A binder for this site on an FBD domain-containing protein from Pentapetalae has to satisfy different kinds of chemistry at once. The target presents a leucine-rich helical surface, a strand edge with backbone groups available for hydrogen bonding, and a patch where acidic and basic side chains sit close together. Each change in binding described here, like each structure, is a computed prediction that no measurement has confirmed.

Target sequence: MIPLFSISYLLQYLAIGFVPGKLPNPCFNLNYLSIRINFNDVDEVLTALCLLRSSPNLQELEVLGRPEEQTAEETVINFREDDQWSCHQLRLVKILGISGIKPELNFINLLLSTSPVLEKMTVKPASNNGGWELLKELLRFRRASVQAEIIYLDP

Starting minibinder, 64 residues: MKKLYIDLNGNLSPDVKEYYDKQKKKAEAEMEKLGFSELKKKKGRTVQLMIMIVIIADWLQKNQ

Co-folded model of the target and the binder:
Amino acid sequence: MIPLFSISYLLQYLAIGFVPGKLPNPCFNLNYLSIRINFNDVDEVLTALCLLRSSPNLQELEVLGRPEEQTAEETVINFREDDQWSCHQLRLVKILGISGIKPELNFINLLLSTSPVLEKMTVKPASNNGGWELLKELLRFRRASVQAEIIYLDP
Amino acid sequence: MKKLYIDLNGNLSPDVKEYYDKQKKKAEAEMEKLGFSELKKKKGRTVQLMIMIVIIADWLQKNQ
Repeated sequence: MIPLFSISYLLQYLAIGFVPGKLPNPCFNLNYLSIRINFNDVDEVLTALCLLRSSPNLQELEVLGRPEEQTAEETVINFREDDQWSCHQLRLVKILGISGIKPELNFINLLLSTSPVLEKMTVKPASNNGGWELLKELLRFRRASVQAEIIYLDP
Repeated sequence: MKKLYIDLNGNLSPDVKEYYDKQKKKAEAEMEKLGFSELKKKKGRTVQLMIMIVIIADWLQKNQ
């Protein structure tokens, strides 16, 4: 019954073309999440953000990229920078299997800027293609956490 | 704590998969009753991912 009510509510949002920013009920019991994201699909990215915004006690996040479909153009998405949203307890992040495309970089930048207690972010790309450019972008990102360590691993 | 996998073309966490499969059938039936069949054709991946997240969030509340 509760899932069916939440699904009806969700479907009304989607019918008007809108991915909700939060779930109706927070996932207070979610402390560790591993999620696979196709970063060439804006709706998957927005859905992942919805889950993150709905998980206030999340401490560890693992994100696995997927093999991208061919040629995803126009992937620029306005991530809403909500001053009220922060990943207040997120301490450890792993970003695996990415290639350094702009939606992936924007997602990493968002995590670094909204995670004030982040201790470590590990980045492991899918291949060496574009790894130097990925590293240069990682060096530019500002961090909400003064203690955050970014660790780059070979593929 | 178990890893929670969310992937439209991949695996769900094993401990939640049976619950998800059962609730998904109910959700799809309700979607048809409410007249949202066209939405599934238009935004099928997003609909499936959001339904999955709602069902998994419900499972987490009941099992933790």

The binder meets the target with a strand, two helices and their loops. All edits are in the binder, and each variant is compared with the reference, the best design up to that point.

## Variant 1: K3Q

K3Q leaves predicted binding essentially unchanged, so the reference stays. Lys3, in the binder's strand, lies against target Tyr32, whereas glutamine finds no lasting partner. The binder repositions, and new contacts from its Ile6 and Leu8 may compensate.

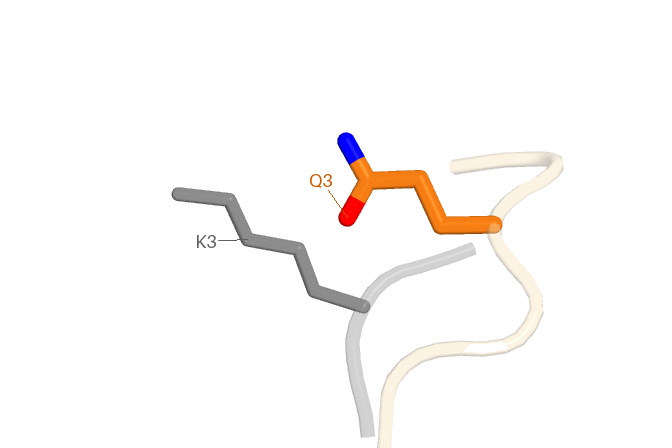
K3Q, with the old binder overlaid on the new pose, old side chain gray and new orange; target residues, blue elsewhere, are too distant to appear. The close-ups each come from a single predicted structure, whose polar contacts are dashed; the text goes by what most predictions agree on, which may be fewer bonds.

## Variant 2: D7N, L49I, D58P

Together, D7N, L49I and D58P are predicted to be damaging and are dropped. No reliable binding arrangement emerges, so the cause is uncertain. The binder's Asp7 had formed salt bridges with target Arg36 and Arg66, its Leu49 had touched target Glu44 and Thr47, and proline could disrupt its second helix.

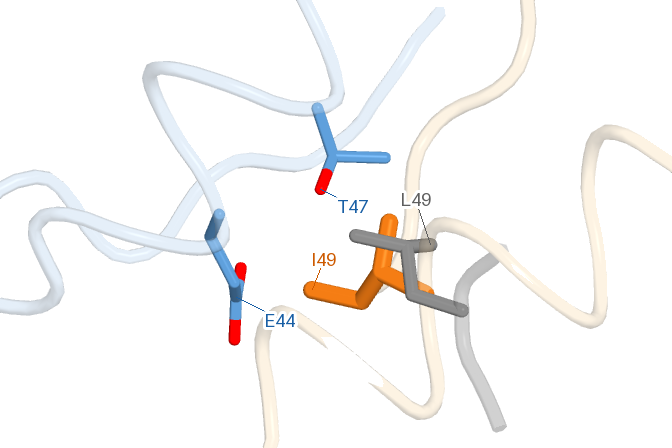
L49I, overlaid on the earlier design's pose, with target Glu44 and Thr47.

## Variant 3: V47N

V47N is predicted to be tolerated, without displacing the reference. Asparagine in the second helix touches target Leu14 as valine does, although the binder settles differently. This contact appears to accept a small polar side chain.

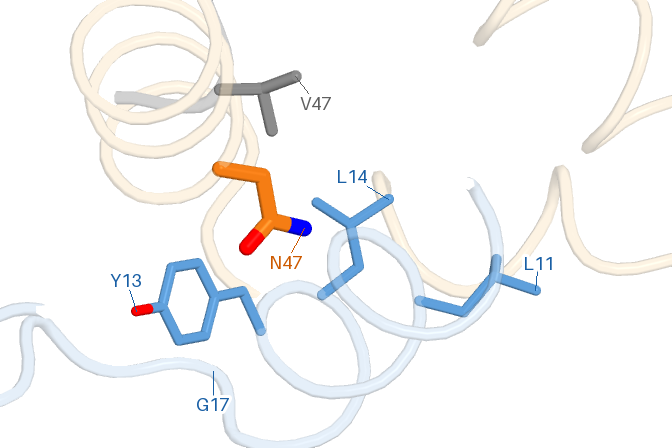
V47N with target Leu11, Tyr13, Leu14 and Gly17.

## Variant 4: E30Y, R45Y

With E30Y and R45Y, the prediction stays about level and the reference stands. The binder's Tyr30 extends a first-helix contact with target Leu4 to Ile7 and Ser8. Its Tyr45 gives up salt bridges to target Asp41 and Glu44 but hydrogen-bonds to the target's Arg36 backbone. Gains and losses may cancel.

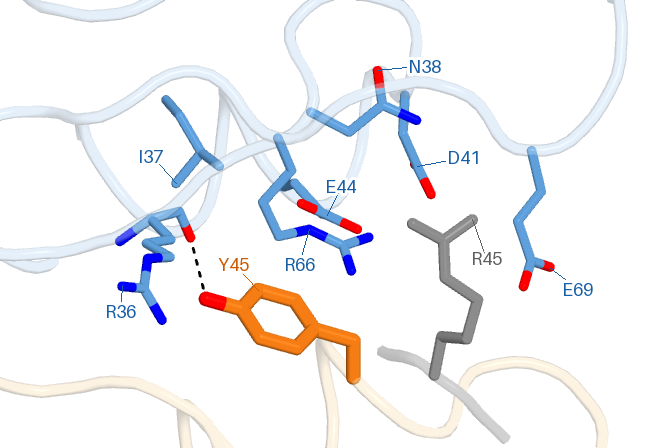
R45Y with target residues including Arg36, Asp41, Glu44 and Arg66.

## Variant 5: K3I, N9R

K3I with N9R is predicted to strengthen binding, and this variant becomes the reference. The binder's Ile3 keeps the contact with target Tyr32. In the loop after the strand, Asn9 only grazes target Arg66, while arginine reaches target Glu44 and Glu69. These salt bridges plausibly outweigh repulsion from target Arg66, though neither edit is tested alone.

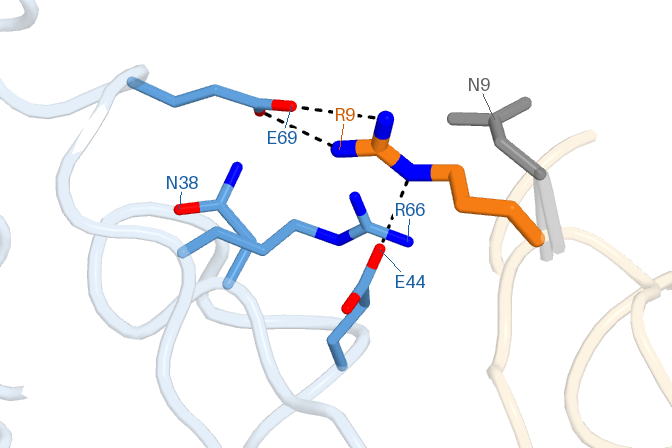
N9R with target Asn38, Glu44, Arg66 and Glu69.

## Variant 6: I3K, L4M

Predicted binding holds steady with I3K and L4M, which are not kept. The binder's Lys3 still meets target Tyr32. Its Met4, like leucine, covers target Leu30 and Leu33 and preserves backbone hydrogen bonds to target Tyr32 and Ser34.

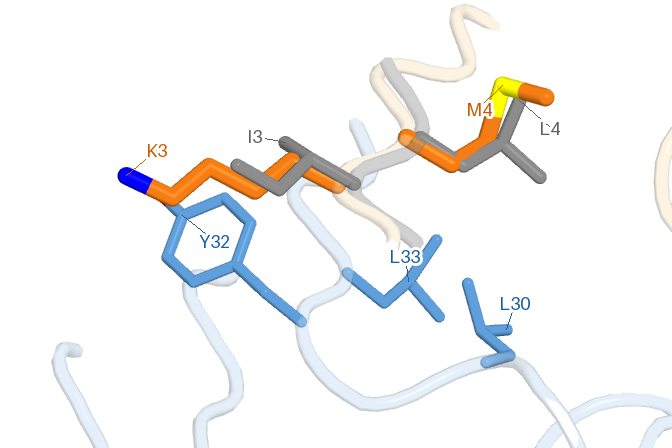
L4M and I3K with target Leu30, Tyr32 and Leu33.

## Variant 7: R45L

R45L is predicted to destabilize the complex and is discarded. The binder's Arg45 pairs with target Asp41 and Glu44, whereas leucine hardly reaches Asp41. Unlike the earlier tyrosine, it offers no side-chain hydrogen bond in exchange, which may explain the cost.

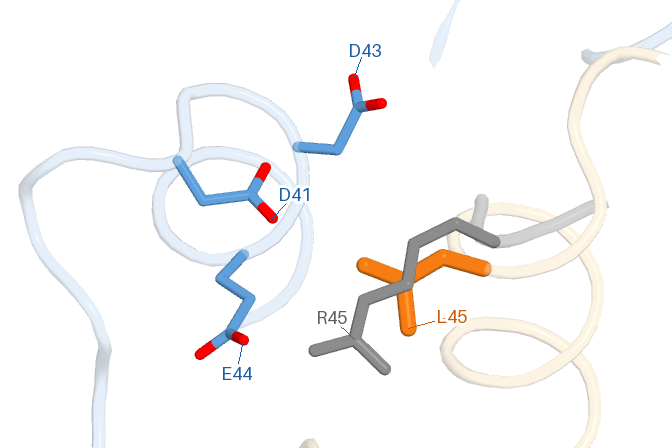
R45L with target Asp41, Asp43 and Glu44.

## Variant 8: L4I, L39K, M50L

The combination of L4I, L39K and M50L comes out behind in the prediction and is dropped. The binder's Ile4 loses target Leu33, and its loop residue Lys39 abandons target Leu11, Leu14 and Ala15. Its Leu50 keeps target Val19 and Pro20 and gains Tyr13, but loses methionine's reach to Leu10, Leu14, Thr47 and Cys50. Thinner hydrophobic coverage is the likely problem.

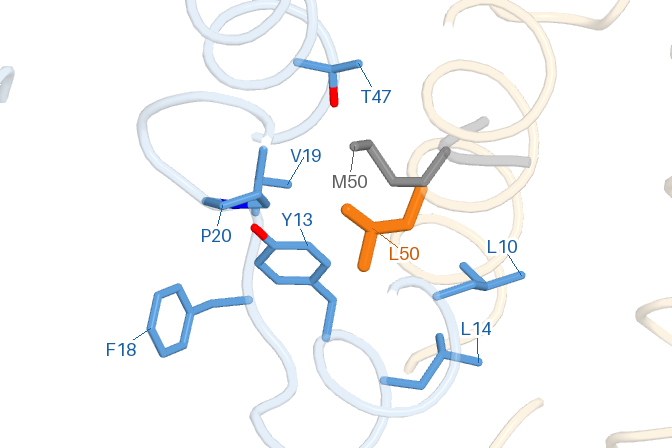
M50L with target residues including Leu10, Tyr13, Leu14, Val19 and Pro20.

## Variant 9: Q23N, T46R

Q23N and T46R are predicted to be advantageous, and both enter the reference. The binder's Asn23 touches target Ile2 as glutamine does. In the second helix, Arg46 replaces threonine's hydrogen bond to target Asp43 with a salt bridge and lies along target Leu14 and Val19. A long side chain with a charged tip seems suited to this border between nonpolar and acidic surfaces.

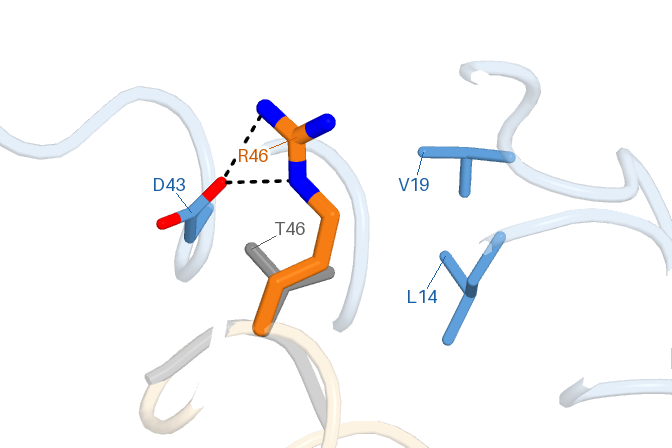
T46R with target Leu14, Val19 and Asp43.

## Variant 10: L4V

L4V makes no clear difference to predicted binding and is not adopted. Valine loses target Leu33 but retains Leu30 and the backbone pairing, so the Leu33 contact looks dispensable.

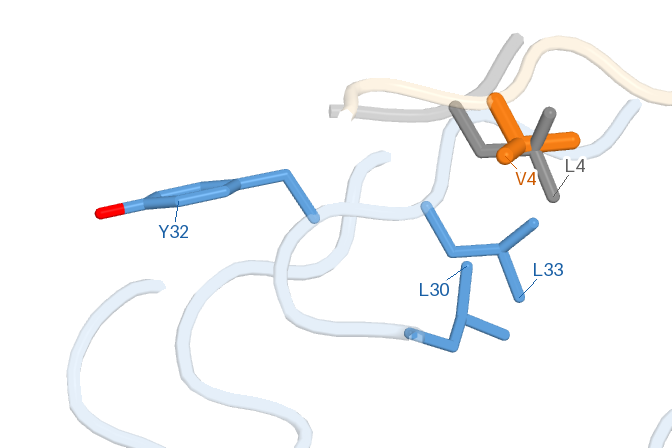
L4V with target Leu30, Tyr32 and Leu33.

## Variant 11: I3A, L4A, L34I

Predicted binding is reduced by I3A, L4A and L34I, so the reference remains. The binder's Ala3 still touches target Tyr32, and its Ile34 gains target Leu11. Its Ala4 keeps the backbone bonds but reaches neither target Leu30 nor Leu33, suggesting that strand pairing benefits from side-chain support.

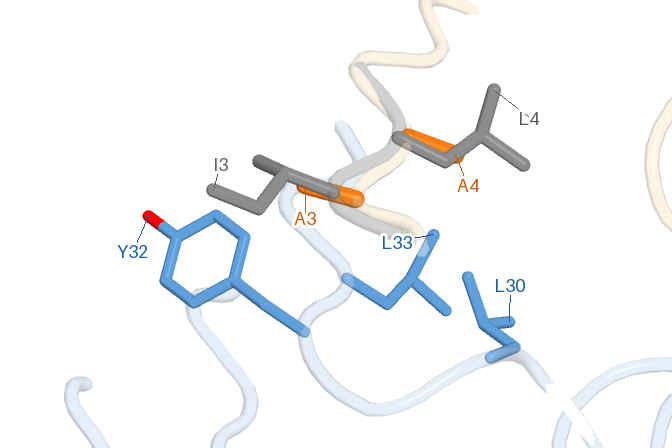
L4A and I3A with target Leu30, Tyr32 and Leu33.

## Variant 12: N23R, L49A

N23R with L49A is predicted to weaken binding and is set aside. The binder's Arg23 loses target Ile2. Its Leu49 spans target Asp43, Glu44 and Thr47, while alanine reaches only Thr47. Either loss could contribute.

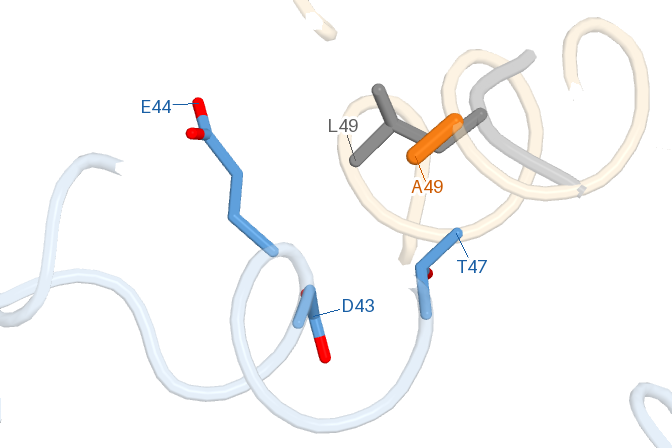
L49A with target Asp43, Glu44 and Thr47.

## Variant 13: V47I

V47I is predicted to stabilize the complex and becomes the reference. Valine now only brushes target Leu14, and the larger isoleucine rests against it. The binder's Ala27 and Glu30 also gain target Leu11, and its Met31 gains target Leu14, though other contacts lapse. An extra carbon seems to improve the fit between helices.

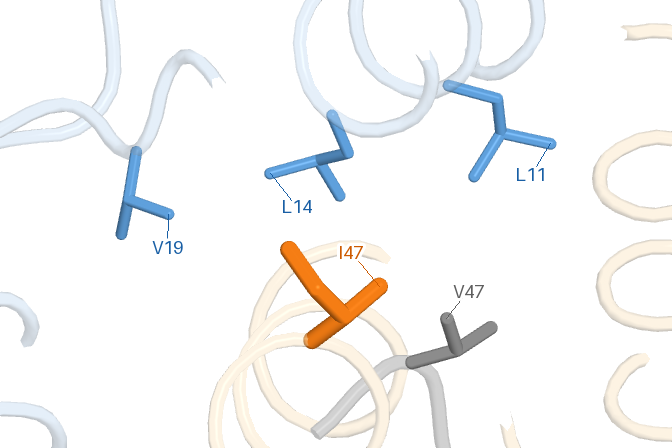
V47I with target Leu11, Leu14 and Val19.

## Variant 14: M1S, I3V, V54A

M1S, I3V and V54A together come out ahead in the prediction and are carried forward as the reference. The binder's first residue remains peripheral, and its Val3 keeps target Tyr32. Its Ala54 retains target Ile7 but loses Leu10, while its Ile51, Ile53 and Ile55 gain target Leu11, Leu51 and Ile7, respectively. The smaller residue may let the helix sit closer, but its effect is not isolated.

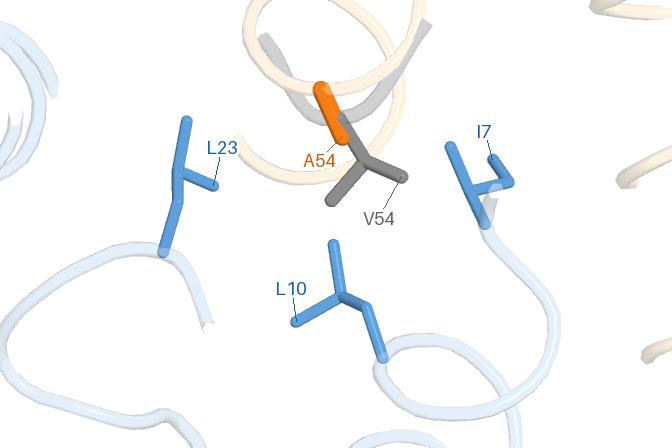
V54A with target Ile7, Leu10 and Leu23.

## Variant 15: M50Q, K62I

M50Q and K62I are predicted to be severely damaging and are discarded. The binder's Met50 nestles among target Leu14, Val19, Pro20 and Cys50, whereas glutamine touches only target Leu10 and Leu14. Binder position 62 is marginal in both forms, so a polar amide in this hydrophobic hollow is the likelier cause.

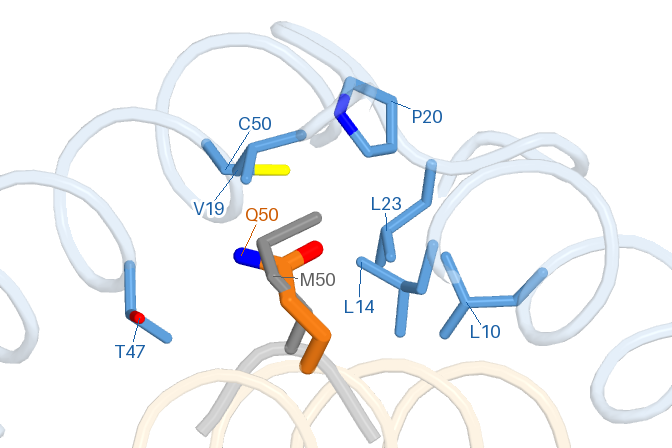
M50Q with target residues including Leu10, Leu14, Val19, Pro20 and Cys50.

## Variant 16: S1M, R9N

Predicted binding is sharply reduced with S1M and R9N, and neither is kept. The binder's Met1 gains target Asn31, but its Asn9 cannot replace arginine's salt bridge to target Glu69. The first helix also loses contacts with target Leu11, Leu14 and Ala15.

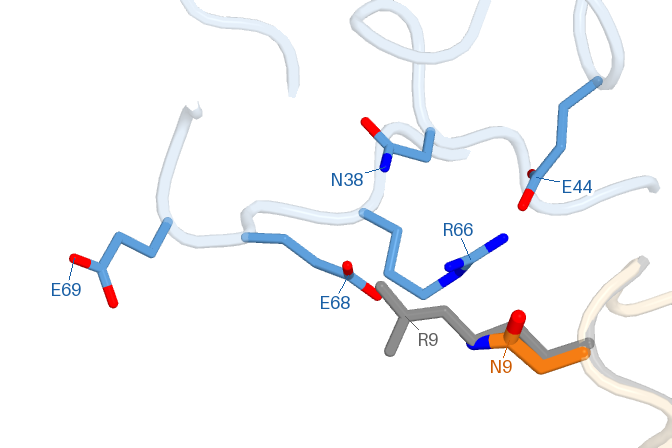
R9N with target Asn38, Glu44, Arg66, Glu68 and Glu69.

## Variant 17: R9N, A54V

R9N with A54V falls far behind in the prediction, leaving the reference in place. The bridge to target Glu69 disappears again, the binder's Val54 only skims target Ile7 and nearby residues, and the binder moves. Large losses in both R9N variants point toward the binder's Arg9, although each includes another edit.

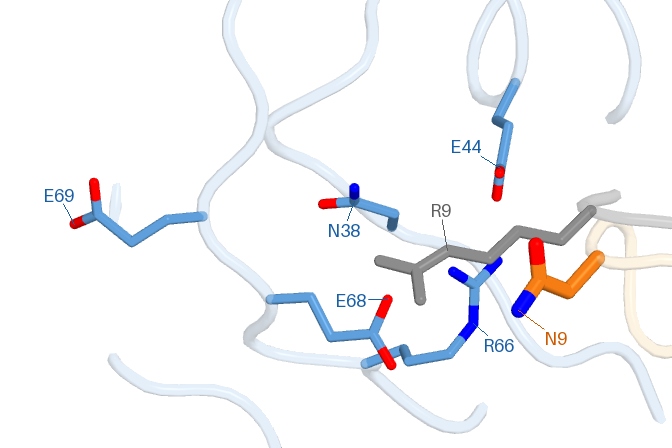
R9N with target Asn38, Glu44, Arg66, Glu68 and Glu69.

## Variant 18: L8V, N23Y, R45K

L8V, N23Y and R45K are predicted to destabilize the complex greatly and are dropped. The binder's Val8 keeps target Ile35 and Glu44, its Lys45 keeps the salt bridges, and its Tyr23 trades target Phe5 for Met1 and Ile2. First-helix contacts with target Leu11 and Leu14 are lost, but the local changes do not readily explain so large a decline.

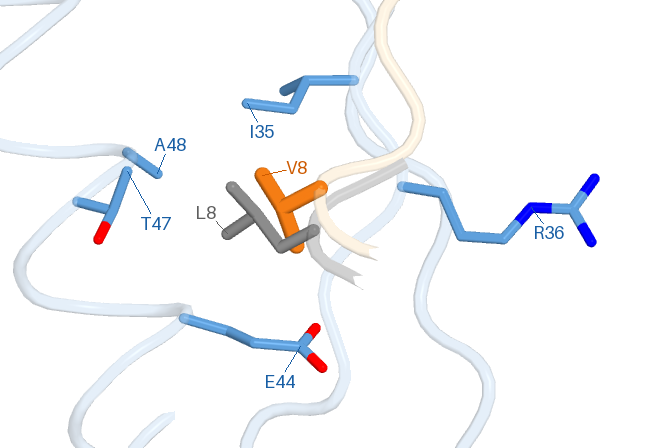
L8V with target Ile35, Arg36, Glu44, Thr47 and Ala48.

## Variant 19: N23I, R45Y

N23I with R45Y is predicted to weaken binding substantially and is not retained. The binder's Ile23 leaves target Phe5 for Ile2 and Pro3. Its Tyr45 replaces the salt bridges with a hydrogen bond to target Glu44. Because R45Y was tolerated in variant 4, the cost may reflect N23I or the changed surroundings.

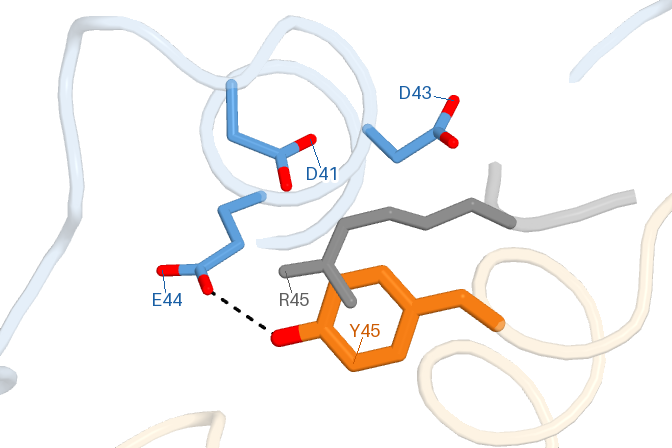
R45Y with target Asp41, Asp43 and Glu44.

## What the target asks of a binder

Variant 14 is the best design overall, with a confidently modelled interface and predicted binding far ahead of the start. Its net edits are M1S, K3V, N9R, Q23N, T46R, V47I and V54A.

Final sequence: SKVLYIDLRGNLSPDVKEYYDKNKKKAEAEMEKLGFSELKKKKGRRIQLMIMIAIIADWLQKNQ

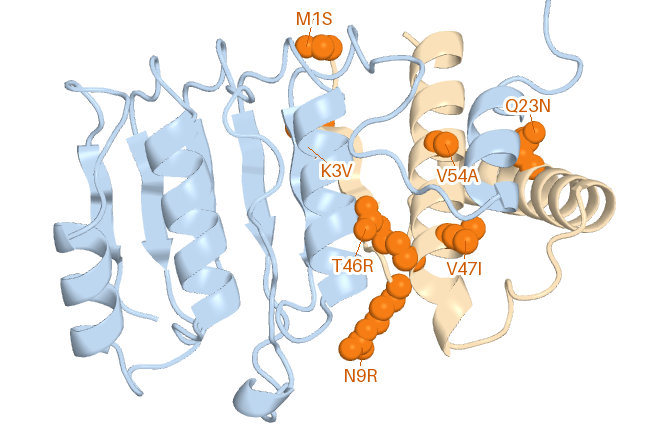
The final complex, with target pale blue, binder pale orange and side chains that differ from the start as orange spheres.

At the strand edge, the predictions favor backbone pairing through binder positions 4 and 6 with target Tyr32, Ser34 and Arg36. Binder position 4 accepts leucine, methionine or valine, each reaching target Leu30, while position 3 is permissive.

Over the nonpolar surface, they favor the binder's Met50 among target Leu14, Val19 and Pro20, its Ile47 against target Leu14, and its Leu49 across target Thr47. The best design also places a small Ala54 beside target Ile7 and keeps its first helix against target Phe5 and Leu11.

At the charged patch, they favor arginine at binder positions 9, 45 and 46, facing target Glu69, Asp41 with Glu44, and Asp43, respectively, with the binder's Asp7 pairing with target Arg66.

The predictions argue most directly against leucine at binder position 45. With less certainty, because these edits come in combinations, they also discourage removing the binder's Arg9, replacing its Met50 or Asn23, and trimming its Leu4 or Leu49 to alanine.